Designing a small binder for a nuclear transport factor 2 family protein

A tryptophan on one of the target's strands stands out in this site, with histidines, tyrosines and a second tryptophan nearby. The target is a nuclear transport factor 2 family protein from Streptomycetaceae, possibly a single domain of it. An 81-residue helical minibinder meets it through helices 3 and 4. All structures and changes in binding here are computed, not measured.

Target sequence: MKTWTEQPAEADVEDTVRRYFEHLRARRIPEAEQLVDHTYTSVRHVLESLWSGSVEADGIVDGEESPFTAGEWERDFSWLDELALADFSWGHTGSHVYVTITYHERVIEVALSFWIKPTDAGWHLSGPATLW

Starting binder: SRSELIEEKASAAAEIYAETGSIEAMVDLLEEFTDFEGRRRVFYALHRAVKRLSGGAKTSKEVYDLLDEVQAEIVRRRAAQ

Each variant is built on and compared with the template, the best design so far. Changed residues belong to the binder, and the residues they contact belong to the target.

1. Arg39→Asp/Tyr64→Ser alters a helix 3 arginine that grazes Trp115 and a helix 4 tyrosine that lies against His96 and Tyr98, hydrogen bonding to the histidine. Assuming this variant were built, would it beat the template at binding? Prediction: probably not; it would fall far short. No reliable bound arrangement emerges. Losing the aromatic ring is a plausible cause, though the charge reversal could contribute.

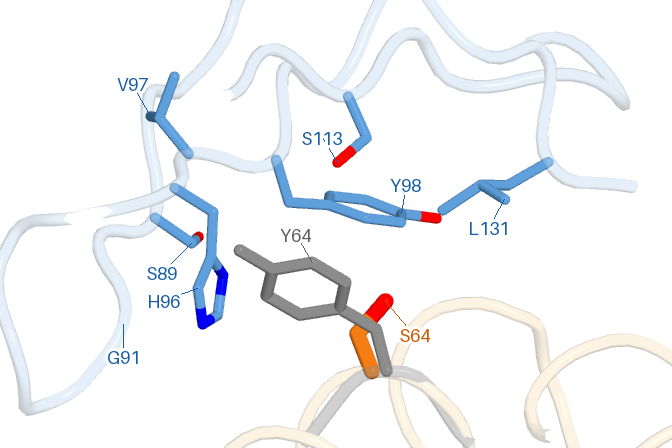
Tyr64→Ser laid onto the template's pose near His96 and Tyr98, with the old side chain gray, the new one orange and target residues blue. Only one of the repeated predictions is pictured each time, with dashes for its possible hydrogen bonds; some don't hold up in repeat predictions, and the text doesn't count them.

2. Tyr44→Thr/Asp68→Tyr changes both helices. Tyr44 hydrogen bonds to Ser113 and Trp115 and touches Ala129 and Leu131, while Asp68 sits by Gly91 and hydrogen bonds to His92 and His96. If adopted, would the pair be worth keeping? Prediction: no, binding declines sharply. The binder's placement becomes uncertain. Threonine may be too short to reach the strands, or tyrosine too bulky for the loop.

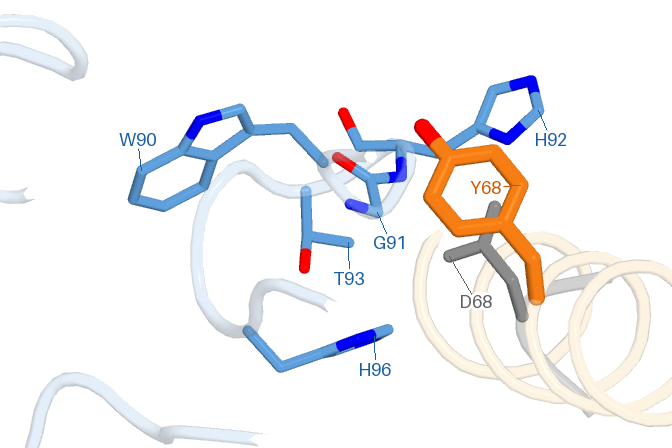
Asp68→Tyr laid onto the template's pose near Gly91, His92 and His96.

3. Tyr44→Phe removes only the hydroxyl from the ring that contacts Ser113, Trp115, Ala129 and Leu131. Would this strengthen the binder's grip? Prediction: no, it weakens the grip greatly. The complex cannot be modelled with confidence. In this template, the hydroxyl's hydrogen bonds to Ser113 and Trp115 seem to supply something the ring alone cannot.

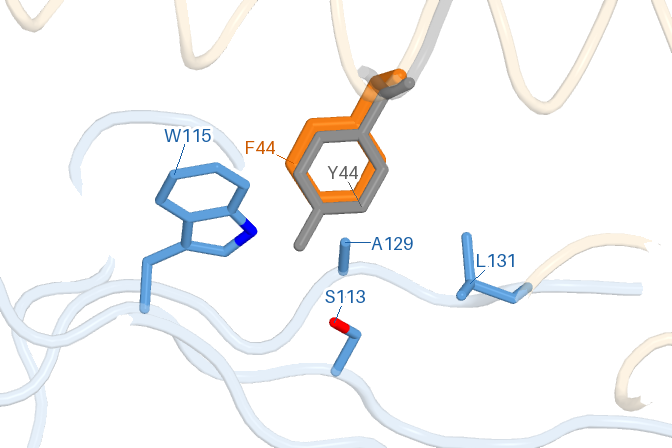
Tyr44→Phe laid onto the template's pose near Ser113 and Trp115.

4. Tyr44→Glu/Tyr64→Trp replaces the tyrosine bonded to Ser113 and Trp115 and the one resting on His96 and Tyr98. If we introduced both, should we expect the binder to improve? Prediction: yes, improvement is expected, and this becomes the template. Glu44 keeps only the Ala129 contact, but Trp64 spreads over Trp90, Gly91, His96, Val97, Tyr98 and Leu131 and hydrogen bonds to Ser113. Elsewhere, the binder's Glu37 lets go of the target's Tyr40. The larger ring may make up for what position 44 surrenders, although neither change is tested alone.

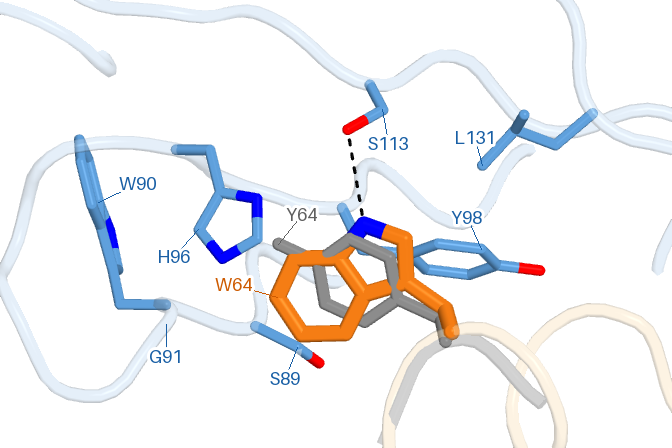
Tyr64→Trp among Trp90, His96, Tyr98, Ser113 and Leu131.

5. Phe43→Ala/Ala72→His shrinks a helix 3 residue nestled against His96 and Trp115 and enlarges a helix 4 residue that just brushes His92. Would this variant bind better or worse than the template? Prediction: much worse. It finds no dependable binding position. Alanine probably leaves a gap beside the two target rings, and histidine might crowd the loop.

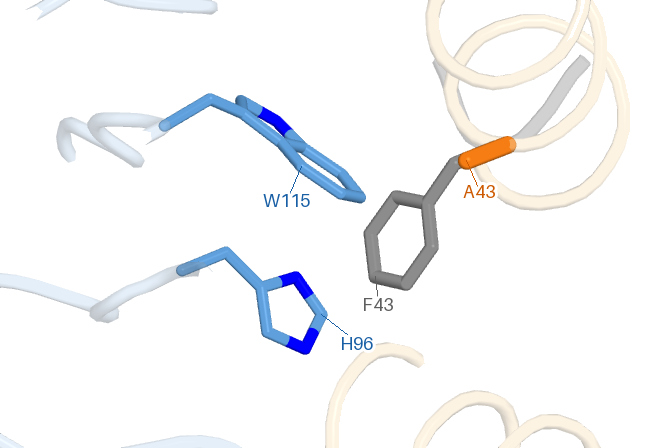
Phe43→Ala laid onto the template's pose near His96 and Trp115.

6. Arg40→Lys/Lys51→Met changes two helix 3 residues. Arg40 rests on the target's Tyr40 and Trp115, while Lys51 touches Trp132 and hydrogen bonds to its backbone. What does the pair do to affinity? Prediction: it reduces it greatly. The docking is too uncertain to show contacts. Lysine lacks arginine's flat, ring-friendly end, and methionine cannot donate that hydrogen bond, so either could be responsible.

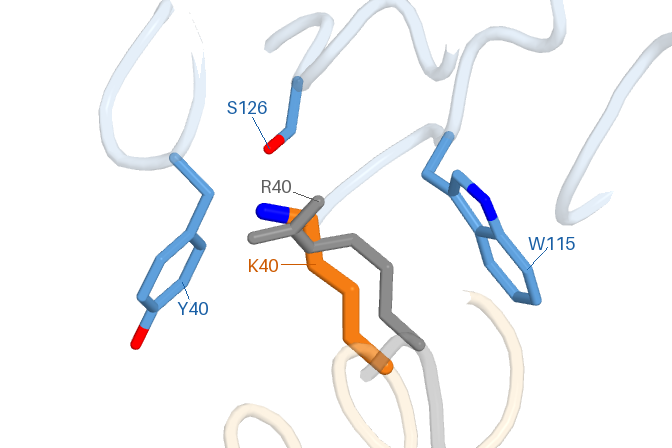
Arg40→Lys laid onto the template's pose near the target's Tyr40 and Trp115.

7. Asp68→Gln lengthens and neutralizes the side chain that lies by Gly91 and hydrogen bonds to His92 and His96. Assuming it were built, would this variant beat the template? Prediction: most likely, yes, and it is carried forward. Gln68 keeps the Gly91 contact and the bond to the His92 backbone, but loses those to the histidine side chains. The binder's Gln71 now bonds to His96 and its Ser60 to the Leu131 backbone, while its Trp64 releases Ser113. A neutral amide may be easier to bury here than a charge.

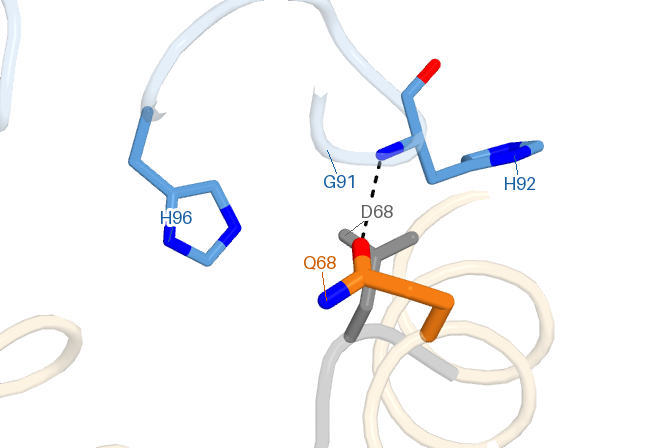
Asp68→Gln beside Gly91, His92 and His96.

8. Phe36→Ile/Lys61→Gln alters both ends of the interface. Phe36 covers Trp115, Ile116, Lys117 and Pro118, while Lys61 leans on Tyr98 and bonds to it through its own backbone. If adopted, would these changes be worth keeping? Prediction: no, binding declines steeply. No trustworthy complex results. Isoleucine may cover too little of the patch, though the lost lysine could matter as well.

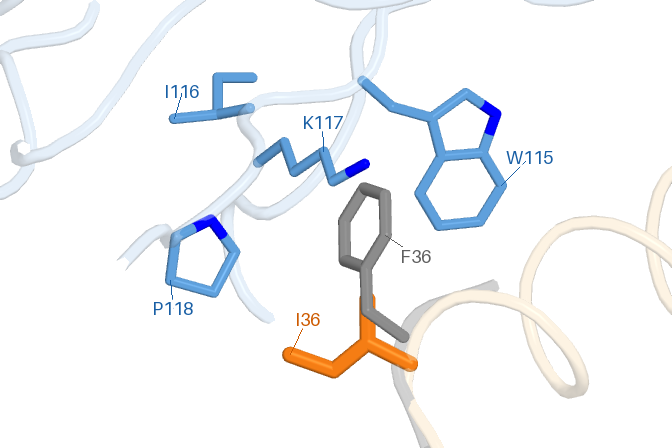
Phe36→Ile laid onto the template's pose near Trp115, Ile116, Lys117 and Pro118.

9. Arg40→Lys/Phe43→Tyr makes conservative swaps at the arginine touching the target's Tyr40 and Trp115 and the phenylalanine touching His96 and Trp115. Would they strengthen the grip? Prediction: no, they weaken it considerably. Lys40 keeps Trp115 but loses the target's Tyr40. Tyr43 retains the old contacts, yet the binder's Gln71 loses its bond to His96 and its Gln68 leaves Gly91. Lysine may cover the rings poorly, or the added hydroxyl may disturb the neighbors.

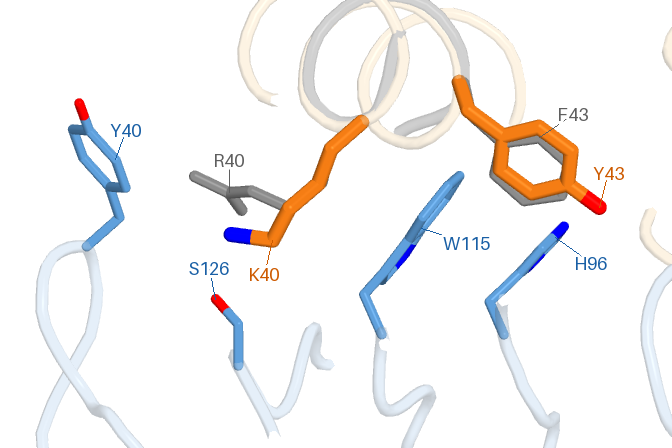
Arg40→Lys/Phe43→Tyr beside the target's Tyr40, His96 and Trp115.

10. Glu44→Lys/Lys51→Ile reverses the charge next to Ala129 and puts a branched hydrocarbon in place of the lysine lying on Trp132. Should we expect the binder to improve? Prediction: no, expect a large decline. Where the binder sits is left unresolved. A positive charge may suit position 44 badly, or isoleucine may lack lysine's reach.

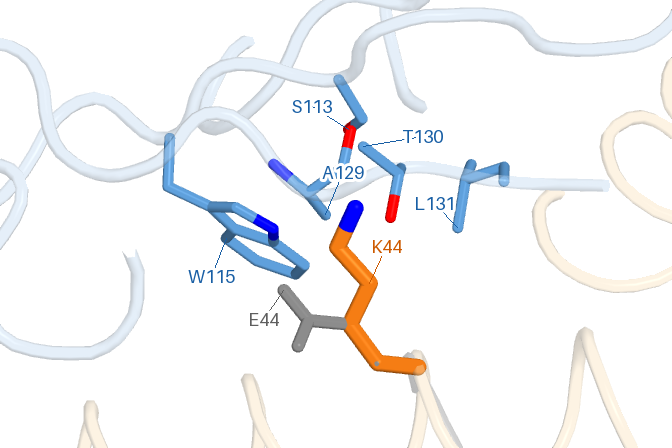
Glu44→Lys laid onto the template's pose near Trp115, Ala129 and Leu131.

11. Lys51→Arg keeps the positive charge on the residue that touches Trp132. Would this variant bind better or worse than the template? Prediction: far worse. There is no credible bound structure, so contacts cannot explain the drop. Since the charge is unchanged, lysine's slimmer shape may be what counts.

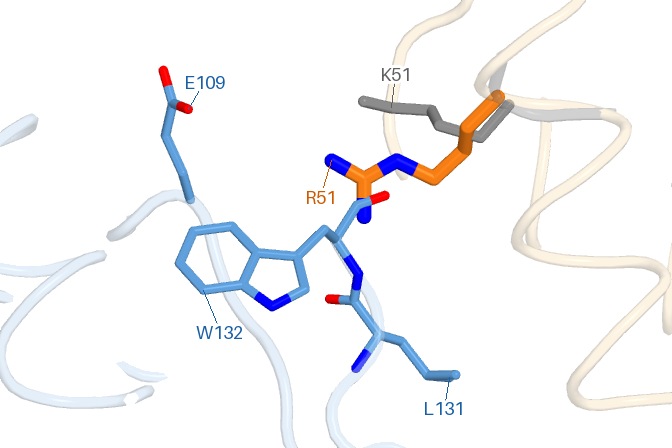
Lys51→Arg laid onto the template's pose near Glu109, Leu131 and Trp132.

12. Arg2→Leu/Gln71→Asn changes a helix 1 residue with no steady target contact and shortens the helix 4 glutamine bonded to His96. What does this do to affinity? Prediction: it raises it, and the variant becomes the template. Leu2 likewise makes no steady contact, and Asn71 only skims His92 and His96. The binder's Gln68 takes over the hydrogen bond to His96. That handover may seat the helix better, but an indirect effect of Leu2 cannot be excluded.

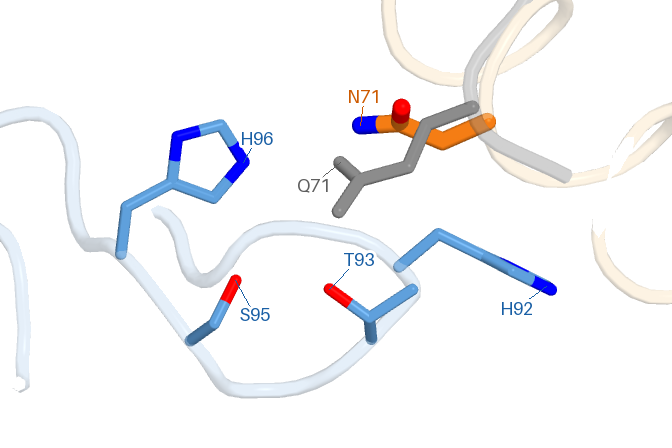
Gln71→Asn beside His92, Thr93 and His96.

13. Glu37→Ile/Ala72→Pro replaces the helix 3 glutamate that forms a salt bridge with Lys117 and the alanine now resting on His92. Assuming it were built, would this variant beat the template? Prediction: probably not; it would trail by a wide margin. The binder shifts, with Ile37 touching the target's Tyr40 and Pro72 making no steady contact. Hydrogen bonds from the binder's Glu44 to Trp115 and its Gln68 to the His92 backbone disappear. The broken salt bridge and proline's tendency to kink helices are both plausible causes.

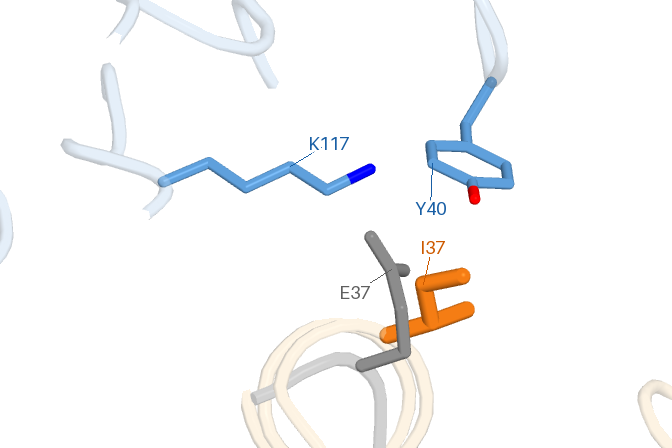
Glu37→Ile beside the target's Tyr40 and Lys117.

14. Lys61→Ile replaces the residue whose side chain lies along Tyr98 and whose backbone bonds to it. If adopted, would it be worth keeping? Prediction: no, binding declines heavily. The binder docks differently, bringing Ile61 against Lys117 and Pro118. Isoleucine has the same backbone groups, so lysine's long, charged side chain probably helps to favor the original arrangement.

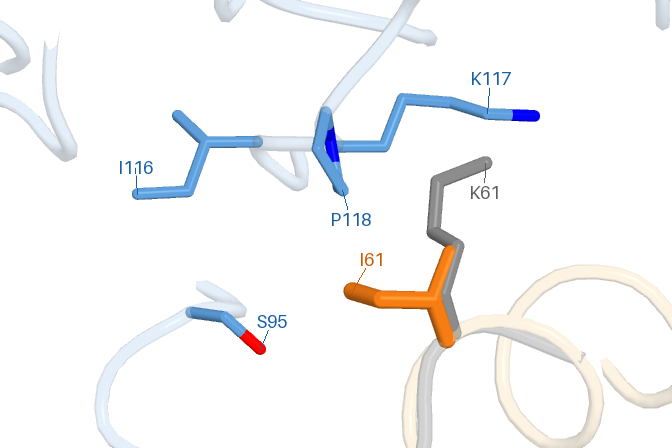
Lys61→Ile near Lys117 and Pro118, with the old binder laid onto the new pose.

15. Glu44→Leu/Val75→Phe changes the glutamate that touches Ala129 and now hydrogen bonds to Trp115, plus a helix 4 valine against His92. Would this strengthen the grip? Prediction: no, it weakens it severely. The model offers no convincing placement. Leucine cannot accept the hydrogen bond, and phenylalanine may be too large beside the loop.

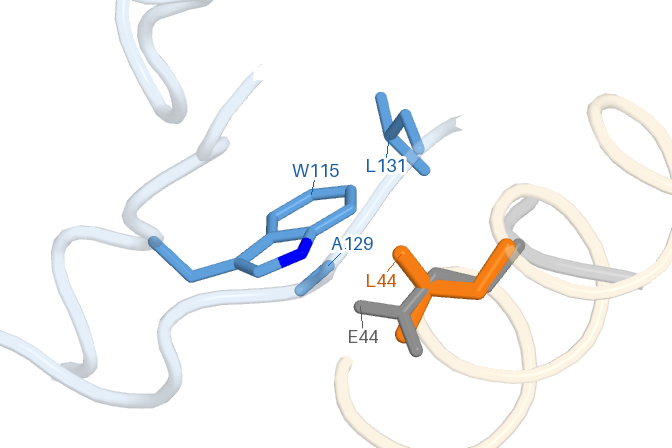
Glu44→Leu laid onto the template's pose near Trp115, Ala129 and Leu131.

16. Phe43→Leu/Gln68→Phe alters the ring against His96 and Trp115 and the amide bonded to His96 and the His92 backbone. Should we expect the binder to improve? Prediction: no, expect a major decline. The bound geometry is unreliable. As with tyrosine earlier, a ring at position 68 may fit the loop poorly, though the loss of Phe43 could also explain it.

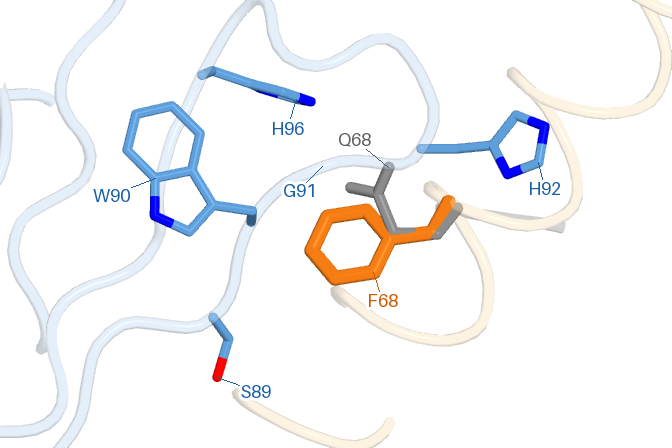
Gln68→Phe laid onto the template's pose near Gly91, His92 and His96.

17. Glu37→Thr/Ala72→Lys replaces the salt-bridge partner of Lys117 and the small residue against His92. Would this variant bind better or worse than the template? Prediction: much worse. No well-defined complex appears. Threonine cannot pair charges with Lys117, and lysine may crowd the loop, but their effects cannot be separated.

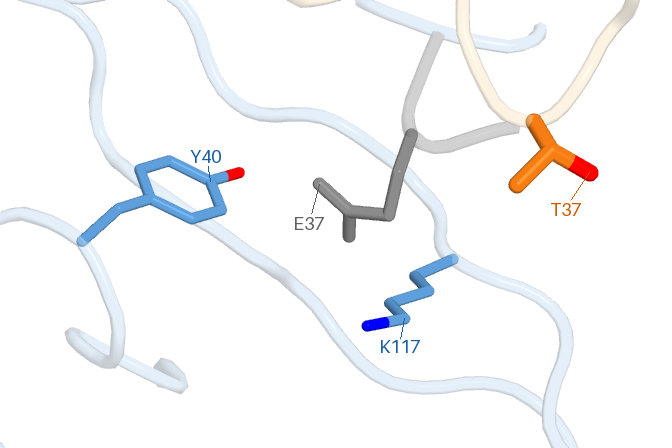
Glu37→Thr laid onto the template's pose near the target's Tyr40 and Lys117.

The best design overall is variant 12, which carries Arg2→Leu/Tyr44→Glu/Tyr64→Trp/Asp68→Gln/Gln71→Asn. It is predicted to bind far better than the starting design, and its interface is modelled with confidence.

Final binder: SLSELIEEKASAAAEIYAETGSIEAMVDLLEEFTDFEGRRRVFEALHRAVKRLSGGAKTSKEVWDLLQEVNAEIVRRRAAQ

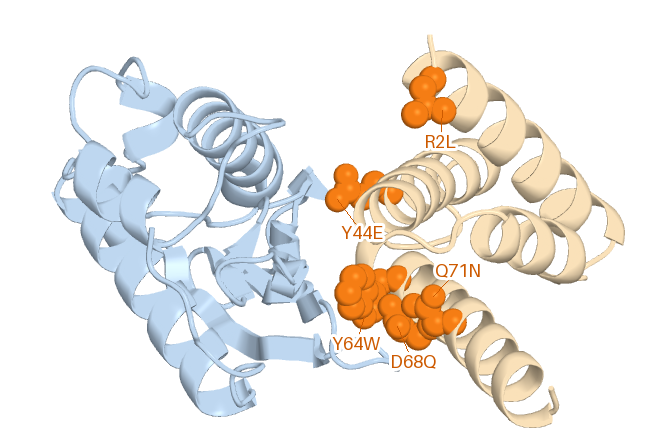
The whole final complex, with the target pale blue, the binder pale orange and side chains that differ from the start as orange spheres.

What does this target want from a binder? The predictions favor aromatic cover for its strands: the binder's Phe36 over the stretch from Trp115 to Pro118, its Phe43 against His96 and Trp115, and its Trp64 across His96, Val97, Tyr98 and Leu131. At the loop holding Gly91 and His92, they favor a neutral hydrogen-bonding amide at binder position 68, with the compact Asn71, Ala72 and Val75 nearby.

The favored design also keeps a polar group at position 44 facing the target's Trp115, an acid at 37 for its Lys117, and arginine at 40 for its Tyr40 and Trp115. The binder's His47 rests on Leu131, while its Lys51, Ser60 and Lys61 hold the region of Trp132 and Tyr98.

The predictions most directly discourage arginine at 51, isoleucine at 61 and, in the starting design, phenylalanine at 44, each tested alone. Paired changes give weaker grounds to avoid shrinking the aromatic residues, removing the acid at 37, or placing bulky side chains or proline beside the His92 loop.